Reading an antibody interface with a Campylobacter RepL domain protein

A surface rich in lysines and amides, with hydrophobic side chains scattered among them, poses a problem for a binder: polar groups that lose their water need new partners, while nonpolar patches need a close fit. Such a site lies on our target, the plasmid replication protein RepL domain-containing protein from Campylobacter.

Target sequence: MELYKSIVSMILGEKKSEIIEFIANNLDDDKRFKYTIKELCDELNISKPTAIETINLLTQKRVIKKIKNGVYQLNI

Starting antibody Fv: VH: EVQLVQSGAEVKKPGASVKVSCKASGYTFTDYPMHWVRQAPGQGLEWIGGIDPEDGETIYRRKFQGRVTMTADTSTSTVYMELSSLRSEDTAVYYCARKNGYYFEYWGQGTLVTVSS VL: DVQVTQSPSSLSASVGDRVTITCRSSQSEEDIDDFILISWYLHKPGKAPQLLIYADVRRASGVPDRFSGSGSGTDFTLTISSLQPEDFATYYCMQYYDDLLTFGQGTKVEIK

All structures here are predicted, and every binding outcome comes from scoring their interfaces, with nothing measured. Numbering is sequential along each chain. Antibody residues are marked heavy or light, and each mutant is built on and compared with the current lead, initially the starting design.

We begin with threonine in place of heavy Tyr103, a CDR-H3 residue that only grazes target Asn56. Predicted affinity is about the same, so the current lead stands. Threonine finds no lasting contact, while light Tyr54 gains packing and a hydrogen bond with target Glu53. The lost ring probably contributes little.

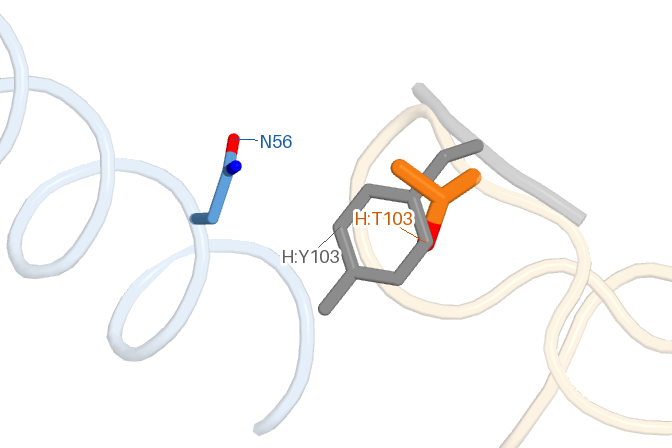
Threonine in place of heavy Tyr103 near target Asn56, with the old side chain gray, the new one orange and the target blue. Dashes in these pictures mark polar contacts in a single prediction; the discussion ignores those that don't recur across predictions.

Now consider proline in place of light Phe35, whose CDR-L1 ring lies against target Ile37, Lys38, Cys41 and Lys48. The calculation strongly disfavors this mutant, and it is dropped. No reliable bound arrangement emerges, so there are no new contacts to read. Proline presumably cannot replace the broad ring, and it may distort the loop.

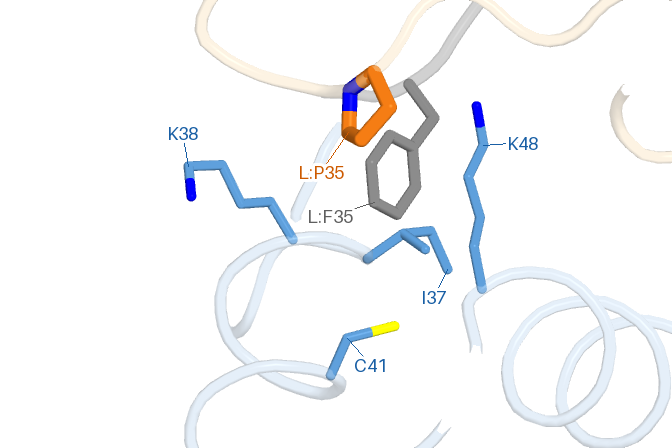
Proline in place of light Phe35, with target Ile37, Lys38, Cys41 and Lys48.

In CDR-H2, glutamate in place of heavy Asp55 lengthens an acid that just reaches target Lys65. Predicted affinity hardly moves, and aspartate stays. The glutamate holds no steady contact, suggesting that side-chain length matters little here.

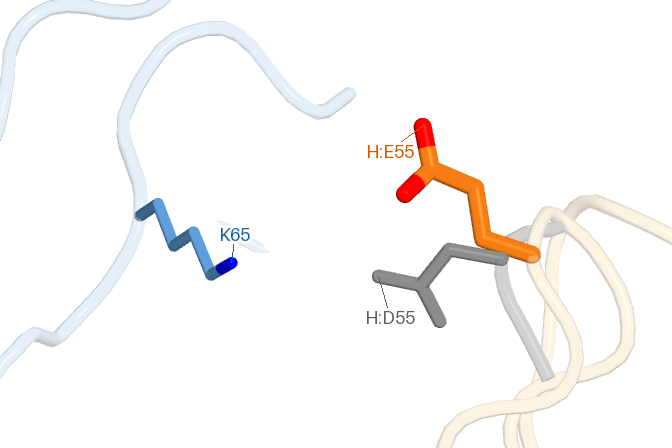
Glutamate in place of heavy Asp55, with target Lys65.

The same loop next receives tyrosine in place of heavy Asp52, which forms a salt bridge with target Arg62. Predicted affinity falls sharply, and the mutation is discarded. Tyrosine rests against the arginine and hydrogen-bonds to it, while light Val57 loses contact with target Pro49. A neutral hydroxyl and a bulky ring are apparently poor substitutes for a compact negative charge.

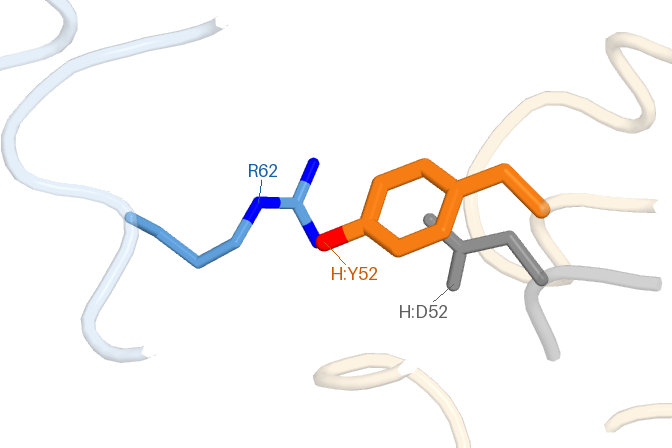
Tyrosine in place of heavy Asp52, with target Arg62.

Tyrosine in place of heavy Asn100 alters a CDR-H3 residue that hydrogen-bonds to target Asn56. This mutation is predicted to strengthen binding, and the mutant becomes the current lead. The ring lies against target Asn56 and Gln60, although light Val57 loses its contact with target Pro49. Amides have flat faces as well as polar edges, and covering them may be worth more than an exposed hydrogen bond that competes with water.

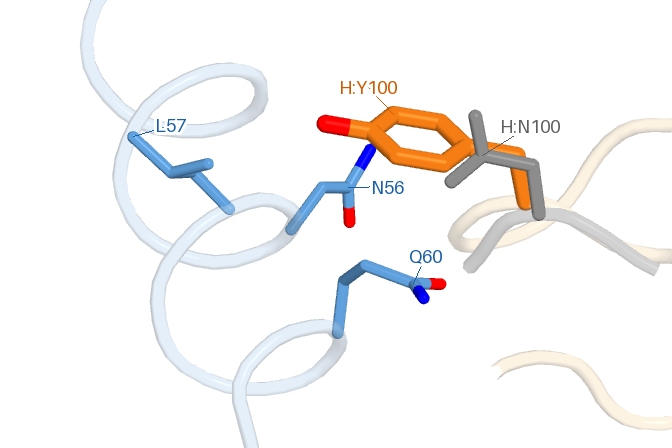
Tyrosine in place of heavy Asn100, with target Asn56, Leu57 and Gln60.

Next comes valine in place of light Leu37, a CDR-L1 side chain resting on target Ile52. Predicted affinity rises, so valine joins heavy Tyr100 in the current lead. It still meets the isoleucine, while light Val57 regains target Pro49 and light Arg58 gains packing against target Glu53. The shorter side chain may let neighboring CDR-L2 settle closer to the target helix.

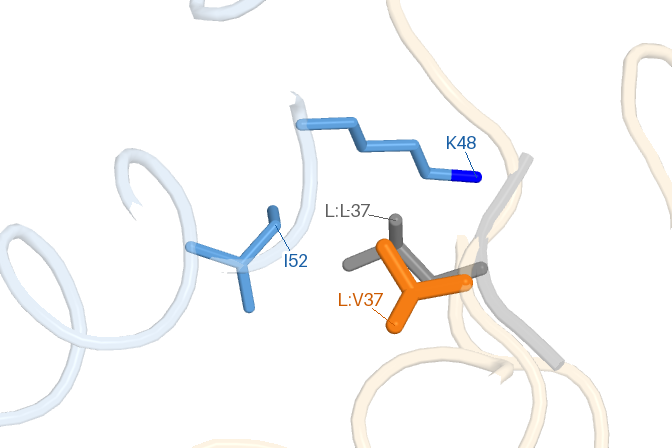
Valine in place of light Leu37, with target Lys48 and Ile52.

Take proline in place of light Asp33, a CDR-L1 hydrogen-bond partner of target Asn69. By the model, this mutant is less likely to bind, and it is set aside. Proline only brushes target Thr36, Lys38 and Asn69, though light Asp99 gains a salt bridge to target Lys66. The cost may come from removing negative charge near a basic surface or from constraining the backbone.

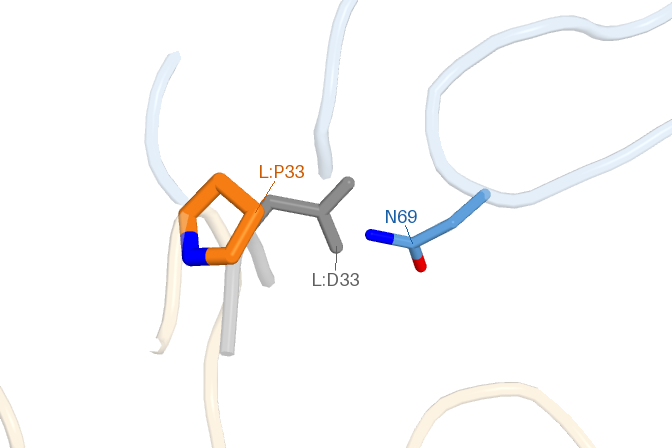
Proline in place of light Asp33, with target Asn69.

Arginine in place of light Tyr54 changes a framework residue in marginal contact with target Glu53. Predicted affinity is lower, so tyrosine remains. Arginine does form a salt bridge with that glutamate, so the contacts do not explain the result. One possibility is that light Arg58 already serves this acid and another positive charge crowds it.

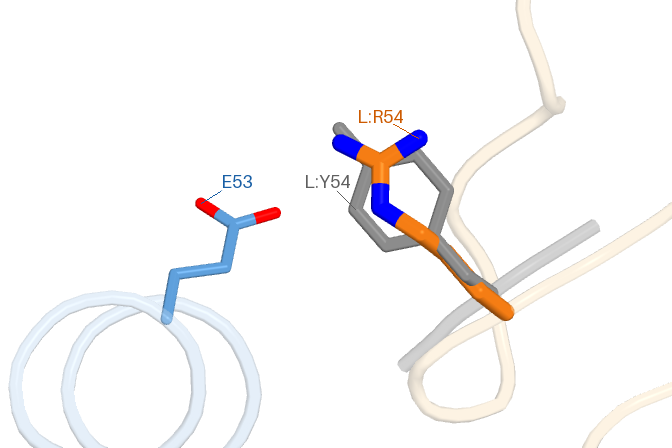
Arginine in place of light Tyr54, with target Glu53.

Proline in place of light Phe35 now appears on the updated lead, where the ring still covers target Ile37, Lys38, Cys41 and Lys48. It is predicted to weaken binding greatly and is not kept. Proline retains only target Ile37 and Lys48, and light Asp34 loses both its packing against target Thr36 and its hydrogen bond to the target Lys38 backbone. New contacts from light Asp33, Tyr54 and Arg58 fail to compensate. The ring probably supports its neighbor's position as well as covering the target.

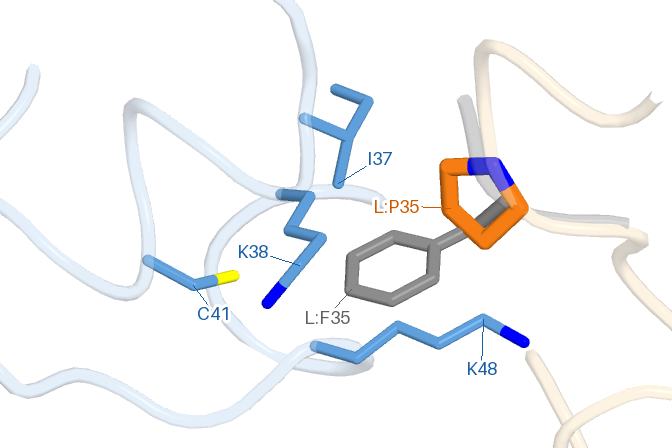
Proline in place of light Phe35, beside target Ile37, Lys38, Cys41 and Lys48.

In CDR-L2, glutamate in place of light Asp56 extends the salt-bridge partner of target Lys48 by a methylene group. Predicted affinity falls steeply, and aspartate is retained. Glutamate keeps the bridge and also lies against the lysine, leaving no obvious explanation in the contacts. Perhaps the longer chain fits only with strain, or gives up more freedom on binding.

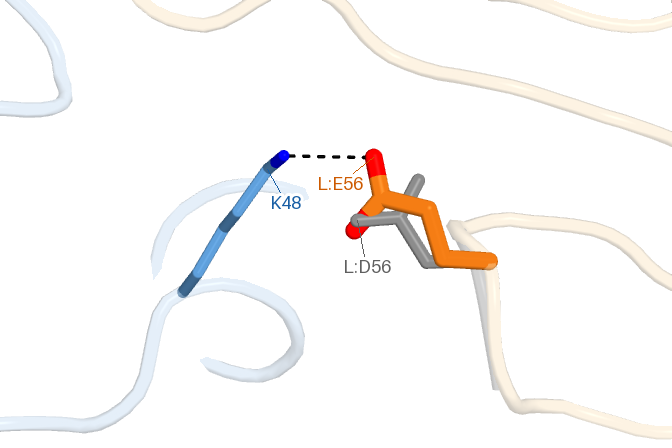
Glutamate in place of light Asp56, with target Lys48.

Turning to CDR-L3, we have glutamine in place of light Asp98, which sits against target Asn69. The mutant is disfavored by the calculation and left behind. Glutamine preserves that contact, but light Asp33 loses its hydrogen bond to the same asparagine. Light Asp56 adds packing with target Lys48, and light Asp99 pairs with target Lys66. Losing a short acid near the target's lysines plausibly outweighs these gains.

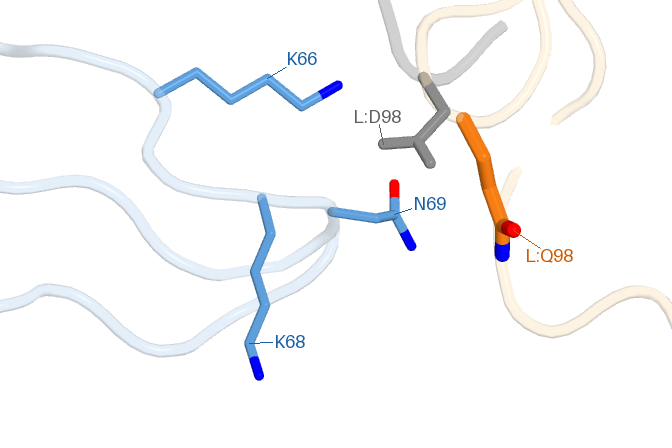
Glutamine in place of light Asp98, with target Lys66, Lys68 and Asn69.

Next door, isoleucine in place of light Tyr97 replaces a residue hydrogen-bonded to target Asn69. Predicted affinity is lower, and the current lead is unchanged. Isoleucine makes no persistent contact, and light Asp98 no longer packs against the asparagine. The tyrosine may help hold this part of CDR-L3 against the target loop.

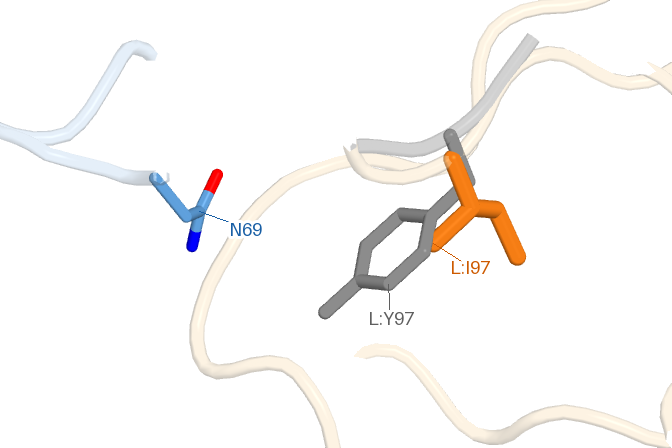
Isoleucine in place of light Tyr97, with target Asn69.

Aspartate in place of heavy Pro33 changes a CDR-H1 position with no regular target partner. The calculation shows no clear preference, so proline stays. Aspartate likewise finds no partner, although heavy Glu54 gains a salt bridge to target Arg62. That bridge may add little because heavy Asp52 already pairs with the arginine.

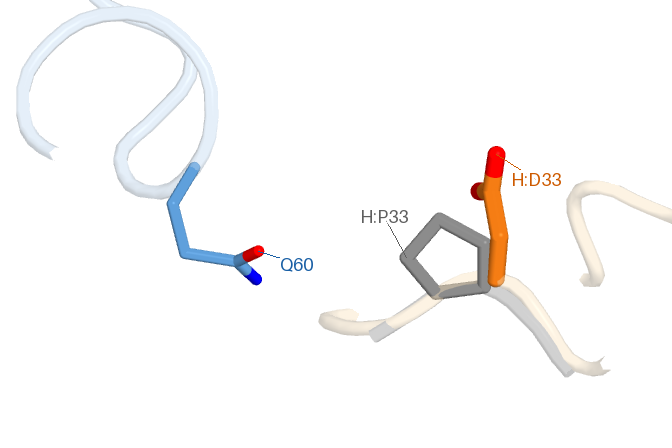
Aspartate in place of heavy Pro33, with target Gln60.

Back in CDR-H3, glutamine in place of heavy Tyr102 exchanges a ring lying on target Ile52 for an amide. The calculation favors this mutant, which becomes the current lead. Glutamine hydrogen-bonds to target Asn56, and heavy Asp31 gains a hydrogen bond to target Gln60. A likely reading is that glutamine satisfies the polar edge of the asparagine while heavy Tyr100 covers it.

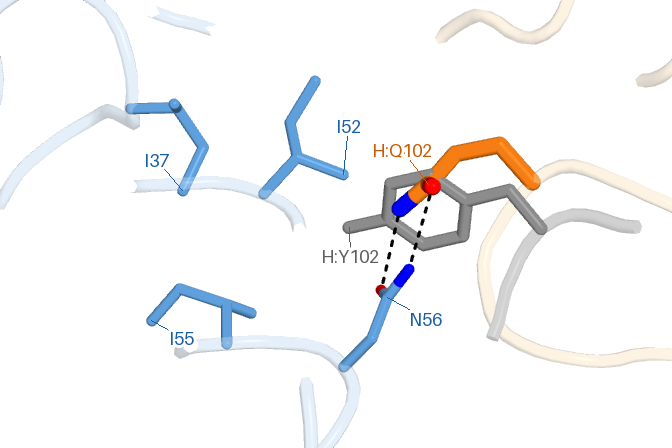
Glutamine in place of heavy Tyr102, with target Ile37, Ile52, Ile55 and Asn56.

Consider glutamate in place of light Asp33, the acid hydrogen-bonded to target Asn69. Predicted affinity is essentially unchanged, and aspartate is kept. Glutamate gives up the bond and merely skims target Thr36. The bond thus seems dispensable, which points to charge or backbone freedom as the reason proline fares worse here.

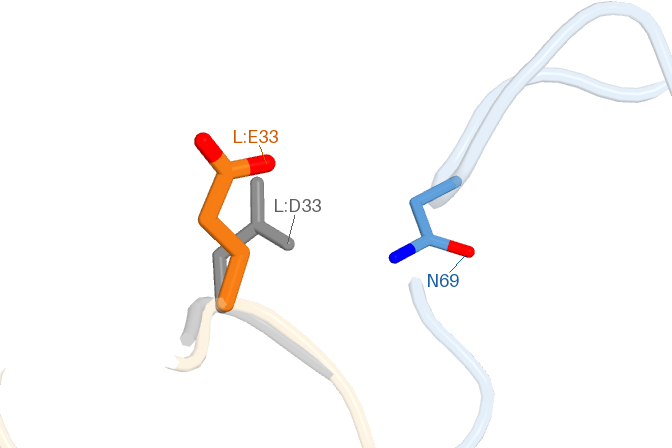
Glutamate in place of light Asp33, with target Asn69.

The best design overall carries tyrosine in place of heavy Asn100, glutamine in place of heavy Tyr102 and valine in place of light Leu37. Its predicted affinity is far higher than the starting design's, and its interface is modelled with confidence.

Final sequence: VH: EVQLVQSGAEVKKPGASVKVSCKASGYTFTDYPMHWVRQAPGQGLEWIGGIDPEDGETIYRRKFQGRVTMTADTSTSTVYMELSSLRSEDTAVYYCARKYGQYFEYWGQGTLVTVSS VL: DVQVTQSPSSLSASVGDRVTITCRSSQSEEDIDDFIVISWYLHKPGKAPQLLIYADVRRASGVPDRFSGSGSGTDFTLTISSLQPEDFATYYCMQYYDDLLTFGQGTKVEIK

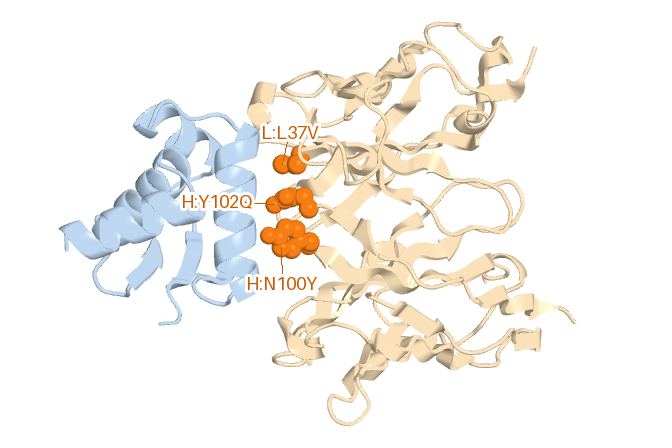
The whole final complex, with the target pale blue, the antibody pale orange and side chains that differ from the start as orange spheres.

What does this target want? The predictions favor short acids facing its basic residues, above all heavy Asp52 at target Arg62 and light Asp56 at target Lys48. They favor a broad ring at light Phe35 over target Ile37, Lys38 and Lys48, with light Asp34 bonding to the adjacent target backbone, and a compact hydrophobe, light Val37, on target Ile52. Around target Asn56 and Gln60 they prefer aromatic cover from heavy Tyr100 together with an amide at heavy Gln102. Near target Asn69 they favor keeping light Tyr97 and Asp98.

By the same predictions, avoid proline at light positions 33 and 35, tyrosine at heavy 52, arginine at light 54 and a longer acid at light 56. A salt bridge alone does not ensure higher predicted affinity, since the side chain that carries the charge apparently also has to fit.